Sequence changes in a minibinder against Termititenax RecO

The target is the DNA replication/recombination mediator RecO N-terminal domain-containing protein from Termititenax, and the starting design is a 63-residue minibinder. The structures and binding effects described here all come from computation, and none has been measured.

Target sequence: MSTRIEGIILRKKVLRDSDLMLSVFTLSDGRIKLVQKRALKKPQAEIDLFCRNEFIVAELKDFSLIYQVSGLNLFAGLRQKYELLQNASEAVKTVEKITSTLQPNPELYQLLKNYLETLNKTTDITTLENLKLAWYKAILVNEGIYDGQPITEESFKLQVVNYRG

Starting design: MKIKIKKKFKTKKSRKEFIEEIIKKGLQFSILDLEGDEIEILYYKDNKEKIKELILETGEKNE

Co-folded model of the target and the binder:
Amino acid sequence: MSTRIEGIILRKKVLRDSDLMLSVFTLSDGRIKLVQKRALKKPQAEIDLFCRNEFIVAELKDFSLIYQVSGLNLFAGLRQKYELLQNASEAVKTVEKITSTLQPNPELYQLLKNYLETLNKTTDITTLENLKLAWYKAILVNEGIYDGQPITEESFKLQVVNYRG
Amino acid sequence: MKIKIKKKFKTKKSRKEFIEEIIKKGLQFSILDLEGDEIEILYYKDNKEKIKELILETGEKNE
Repeated sequence: MSTRIEGIILRKKVLRDSDLMLSVFTLSDGRIKLVQKRALKKPQAEIDLFCRNEFIVAELKDFSLIYQVSGLNLFAGLRQKYELLQNASEAVKTVEKITSTLQPNPELYQLLKNYLETLNKTTDITTLENLKLAWYKAILVNEGIYDGQPITEESFKLQVVNYRG
Repeated sequence: MKIKIKKKFKTKKSRKEFIEEIIKKGLQFSILDLEGDEIEILYYKDNKEKIKELILETGEKNE
């Protein structure tokens, strides 16, 4: 009935009646949809963008219900500086854009996890552009679409669009 | 209890200043969406007036 999964929250959406729908990129089951009942009335720190958690869920037809959440890394540092918050937000949107529902991609999961960990520890924001470009390159290499050309934000976005992610 | 606000700023700079002020003031929030010059956040209901004032202050600085 219930299963245990590890995942990173990519997106949150408010549903009627104070519930949240979460798009969660998991280590083993690809990107899945989770719902937490009464999330706005009983907020938890673990139910936020970027948080890497262990979830206990009940699987239903179109989504899973969250029974329990345990924080593995909340990445609190990402929320202490605008630039970190912005880069982390862009990263999780990128992962949602290039992944398919229920398609496992554990290598991409590790790339996202490592990038968020690096951002979370970053104190010198002048390094962020180079970190982001390296992250983009790692994605393209992992997905098998790196063409060997220098990476810019613009070229990366075109590659993602053409990939049909 | 958290409640939602969605706000479009005149510029990305106004949005940046808003986010930096929330962080500086230690107001707890969570991001639903951060796209272009828009923000959609959840915040604690008790901070509603502070959030509204901060939106106005950061919007006015960029006019």

The binder meets the target with its first helix and three strands. Along the helix, Arg15, Lys16, Ile19 and Glu20 gather around target Tyr82, while Ile23 rests on target Gln80 and Lys81. On the second strand, Ser30 and Leu32 touch target Lys12, Ile31 lies against target Leu49 and Leu85, and Asp33, Leu34 and Glu35 engage target Lys93. Lys2 on the first strand, with Leu42 and Tyr44 on the third, covers target Leu40 and Pro43. Each variant is built on the best design so far, called the parent sequence, and compared with it.

1. Changing lysine 2 to leucine is predicted to be advantageous. The lysine makes a backbone-to-backbone hydrogen bond with target Leu40 and rests on target Pro43. Leucine keeps both and also packs against Leu40, which suggests that this nonpolar patch prefers a branched hydrocarbon to a charged side chain. Elsewhere, binder Arg15 gains a hydrogen bond to target Gln86, and binder Leu42 reaches target Leu20. This variant becomes the parent sequence.

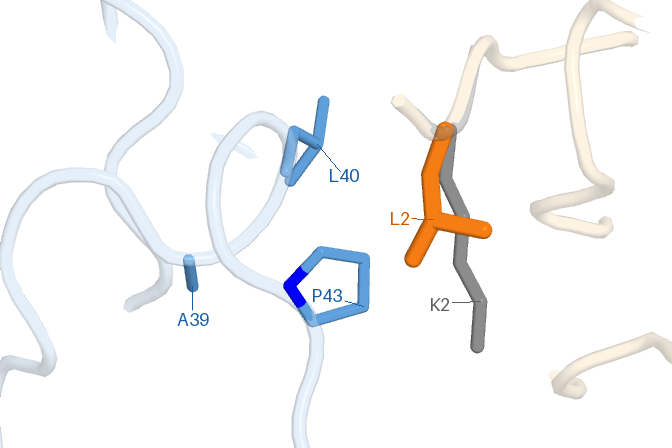
Lysine 2 to leucine beside target Ala39, Leu40 and Pro43, with the old side chain in gray, the new one in orange and the target's residues in blue. The close-ups each come from a single predicted structure, whose polar contacts are dashed; a bond that most other predictions lack is treated as absent in the text.

2. With isoleucine 41 changed to methionine, the design scores above the parent sequence. Neither side chain at this third-strand position holds a steady contact with the target. Binder Leu32 even loses its contact with target Val14, as binder Leu42 does with target Leu20, so the contacts do not explain the gain. Met41 is carried forward.

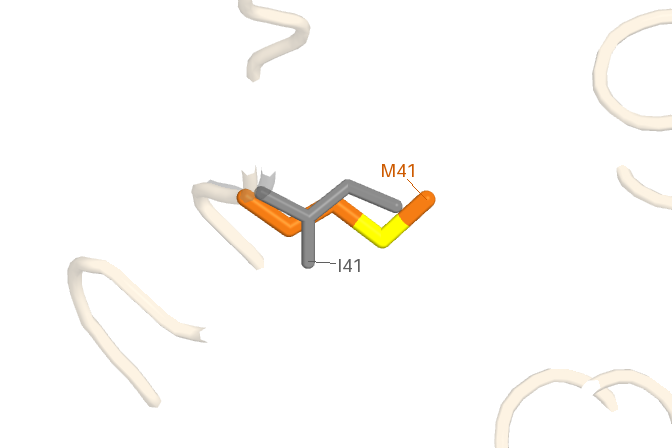
Isoleucine 41 to methionine, with no target residue near enough to draw.

3. Three changes made together, glutamate 20 to leucine, serine 30 to glycine and leucine 42 to lysine, are predicted to be severely damaging. The model no longer places the binder with confidence, so the new contacts are unknown. In the parent sequence, Glu20 touches target Tyr82, Ser30 hydrogen-bonds to target Lys12 and Asp48, and Leu42 lies against target Leu40. Glycine removes a hydroxyl and may loosen the strand, while lysine brings charge to a nonpolar contact. Either could contribute, but no single change can be blamed, and all are dropped.

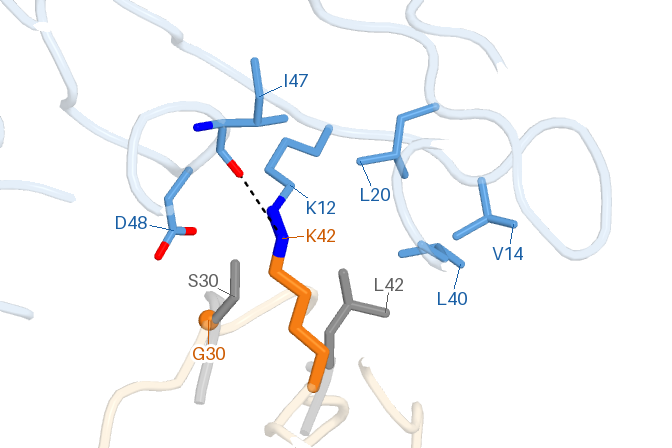
Leucine 42 to lysine and serine 30 to glycine, with target Lys12, Val14, Leu20, Leu40, Ile47 and Asp48.

4. Glutamate 38 to serine is predicted to be tolerated. This third-strand position has no lasting target contact before or after, which probably explains why its charge makes little difference. The parent sequence stands.

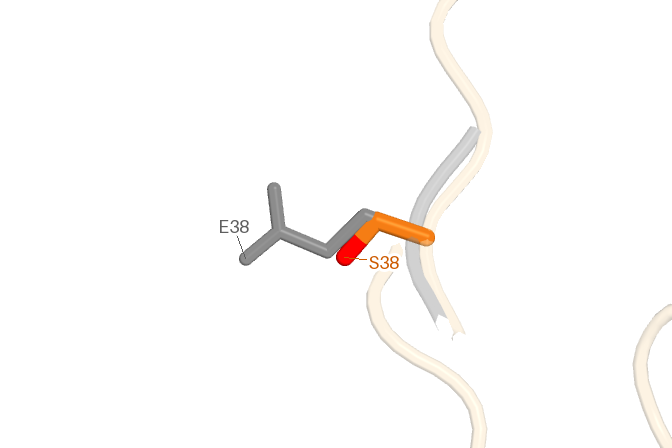
Glutamate 38 to serine, with no target residue in range.

5. The variant combining methionine 1 to aspartate, lysine 16 to arginine and isoleucine 31 to methionine scores below the parent sequence. Met1 only grazes target Leu40, whereas Asp1 forms a salt bridge with target Lys41. Arg16 preserves the lysine's packing on target Tyr82 and its salt bridge with target Glu83. Met31 still touches target Leu49 but loses target Leu85, and binder Arg15 loses its bond to target Gln86. A poorer fit of the unbranched methionine is one possible cause, though the changes are not separated. None is kept.

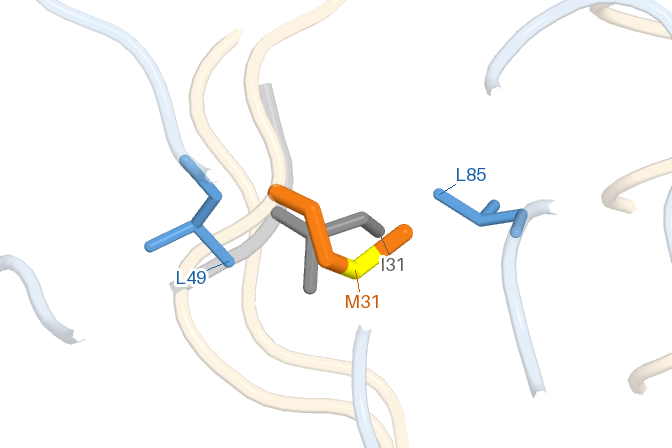
Isoleucine 31 to methionine, with target Leu49 and Leu85.

6. Shortening glutamate 20 to aspartate leaves the prediction about where it was. The glutamate packs against target Tyr82 but sits near the like charge of target Glu83. Aspartate avoids that close approach and only brushes the tyrosine, so a small benefit and a small cost may cancel. Glu20 stays.

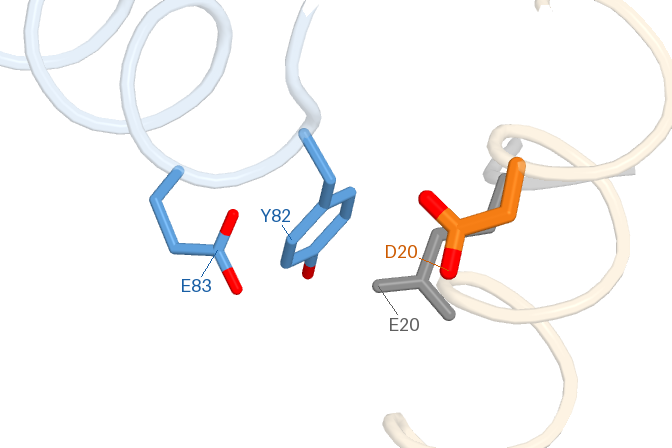
Glutamate 20 to aspartate near target Tyr82 and Glu83.

7. Together, arginine 15 to leucine, isoleucine 22 to leucine and isoleucine 31 to valine are predicted to be advantageous. On the helix, Leu15 gives up the arginine's hydrogen bond to target Gln86, and position 22 has no steady target contact in either form. Val31, smaller than isoleucine but likewise branched near the backbone, retains both target Leu49 and Leu85. Binder Leu34 now packs against target Gln86, while binder Glu20 slips off target Tyr82. The second strand may be settling more snugly, but the credit belongs to the set, which forms the new parent sequence.

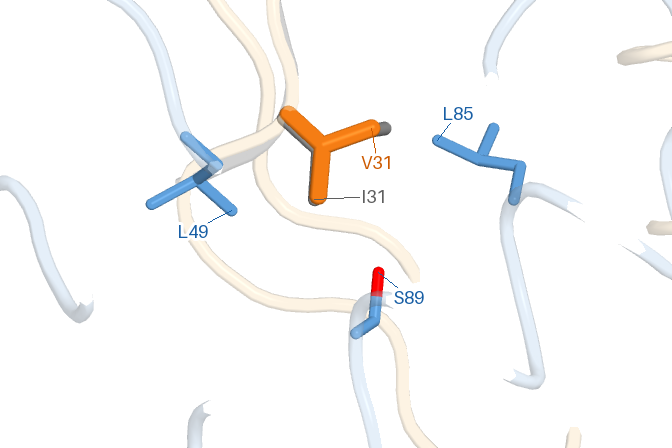
Isoleucine 31 to valine among target Leu49, Leu85 and Ser89.

8. Changing glutamate 35 to threonine gives a variant that scores level with the parent sequence. The salt bridge with target Lys93 dwindles to a glancing touch, and binder Leu34 picks up target Ser89. Binder Asp33 also pairs with Lys93, which may make a second acid dispensable. The change is not adopted.

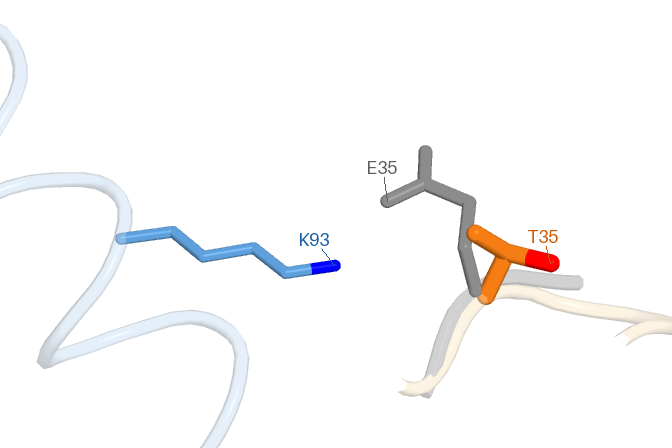
Glutamate 35 to threonine beside target Lys93.

9. Serine 30 to aspartate is tolerated in the prediction, without a gain. Serine's hydroxyl bonds to both target Lys12 and target Asp48. Aspartate forms a salt bridge with the lysine but also presses against the negative Asp48, so attraction and repulsion plausibly offset each other. Ser30 is retained.

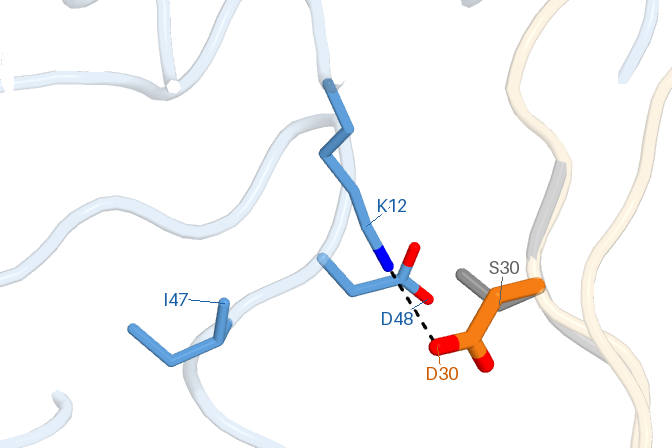
Serine 30 to aspartate, with target Lys12, Ile47 and Asp48.

10. A variant with lysine 4 to tyrosine, lysine 16 to phenylalanine and leucine 34 to glutamine scores far below the parent sequence. Tyr4 packs against target Val14, which the lysine hardly reaches. Phe16 stays on target Tyr82 but cannot form the salt bridge with target Glu83. Gln34 keeps the backbone bond to target Lys93, yet trades leucine's packing on target Leu85 and Gln86 for a hydrogen bond to Tyr82. Binder Val31 also loses target Leu49 and Leu85. The lost nonpolar packing and charge pair are likely costs, although their shares are unknown. The variant is set aside.

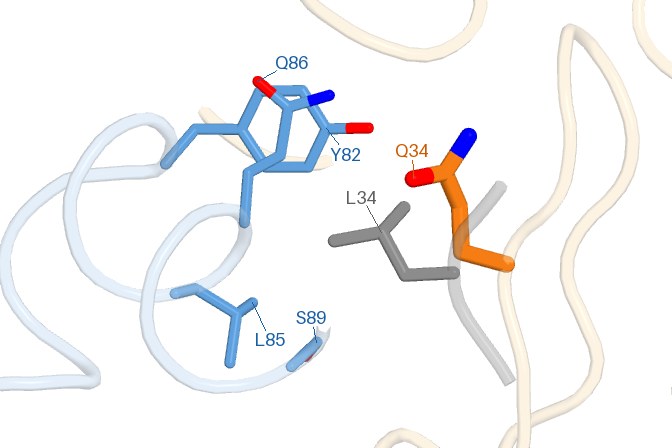
Leucine 34 to glutamine, with target Tyr82, Leu85, Gln86 and Ser89.

11. Threonine 11 to asparagine, aspartate 46 to glutamate and glutamate 63 to alanine are jointly predicted to be tolerated. All are loop positions without steady target contacts, old or new. Binder Glu20 returns to target Tyr82 with no evident benefit, and the parent sequence is unchanged.

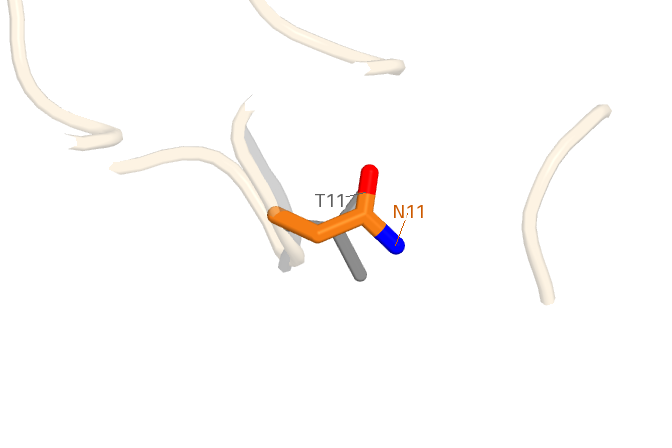
Threonine 11 to asparagine, with no target residue close enough to show.

12. With glutamate 20 changed to asparagine, the design scores about the same. The neutral amide removes the like charge next to target Glu83 and hydrogen-bonds to the backbone of target Tyr82. Although this looks favorable, the result suggests that the repulsion costs little to begin with. Glu20 remains.

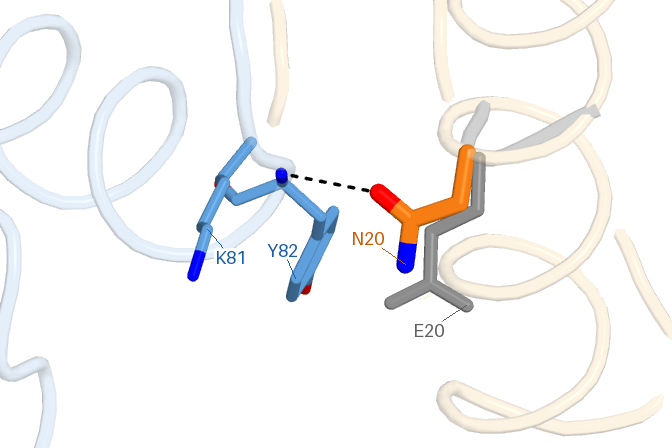
Glutamate 20 to asparagine beside target Lys81 and Tyr82.

13. Glutamate 35 to methionine is predicted to be neutral. Like threonine, methionine gives up the salt bridge and scarcely meets target Lys93. Polar and nonpolar replacements thus both suggest that this bridge adds little, and the parent sequence is kept.

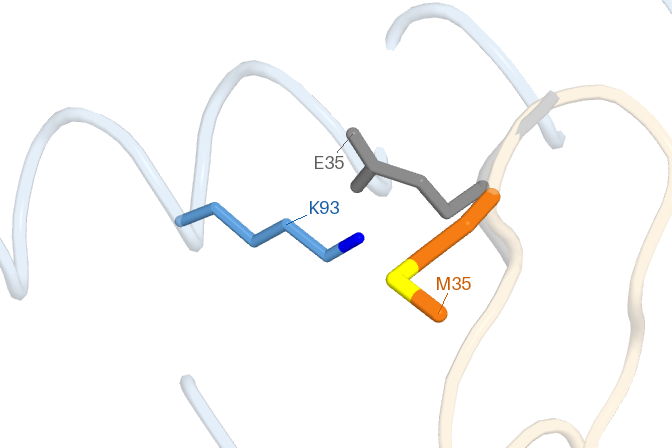
Glutamate 35 to methionine near target Lys93.

14. Trimming isoleucine 19 to valine is predicted to be tolerated. The smaller side chain still lies against target Tyr82, and binder Leu34 now touches that ring too, perhaps making up for the missing carbon. With no gain, Ile19 stays.

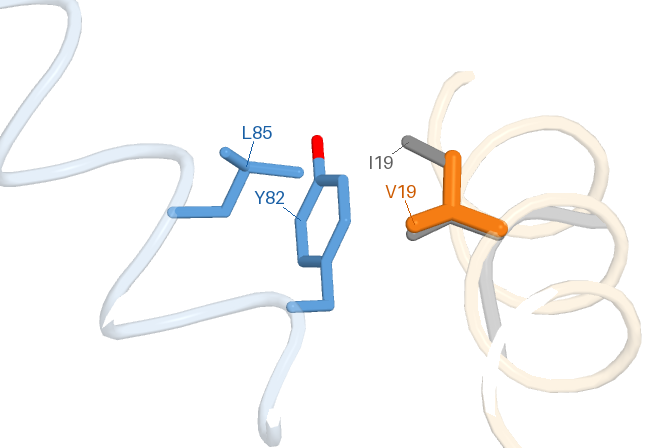
Isoleucine 19 to valine, with target Tyr82 and Leu85.

15. The change of isoleucine 23 to phenylalanine scores on a par with the parent sequence. The ring keeps the contacts with target Gln80 and Lys81 and extends to target Arg79, while binder Glu20 packs on target Tyr82 and bonds to its backbone. These polar target residues may offer little reward for more hydrophobic bulk. The change is left out.

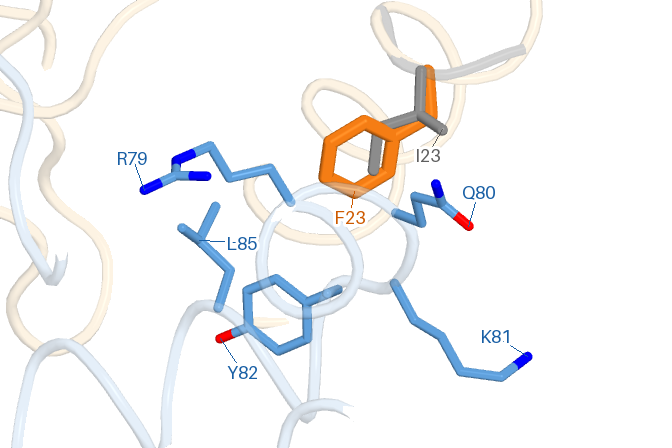
Isoleucine 23 to phenylalanine, with target Arg79, Gln80, Lys81, Tyr82 and Leu85.

16. Glutamine 28 to lysine makes no appreciable difference to the prediction. Neither residue at this loop position stays in contact with the target, so the added charge appears to have no partner there. The parent sequence keeps Gln28.

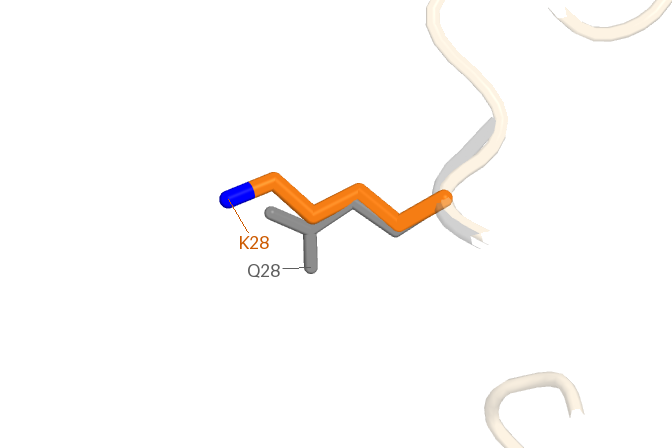
Glutamine 28 to lysine, with no target residue nearby to draw.

The best design is variant 7, which carries Leu2, Leu15, Leu22, Val31 and Met41. It scores far above the starting design, and its interface is predicted with confidence.

Final design: MLIKIKKKFKTKKSLKEFIEELIKKGLQFSVLDLEGDEIEMLYYKDNKEKIKELILETGEKNE

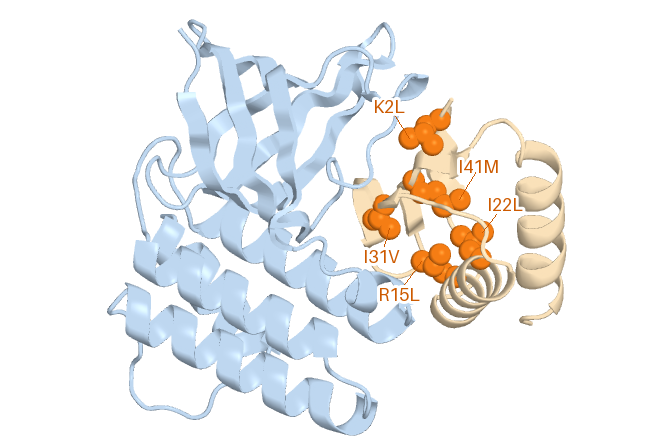
The final complex, with the target in pale blue, the binder in pale orange and the side chains that differ from the start as orange spheres.

For this target, the predictions favor nonpolar side chains on two patches. Binder Leu2, Leu42 and Tyr44 cover target Leu40 and Pro43, with leucine preferred to lysine at position 2. Binder Phe29, Val31 and Leu34 gather on target Leu85, and Val31 also reaches target Leu49. Nearby, isoleucine or valine at position 19 suits target Tyr82. Methionine is favored at position 41, for reasons the contacts leave open.

Around these patches, the best model pairs binder Lys16 with target Glu83, binder Asp33 with target Lys93, and a small polar residue at position 30 with target Lys12. Positions 20, 23 and 35 accept the single changes tried, and extra contacts there bring no predicted gain. The predictions argue against combinations that put charged or polar side chains at positions 42 or 34, strip position 30 to glycine, remove the positive charge at 16 or pull position 31 off target Leu85, though each of these appears only alongside other changes.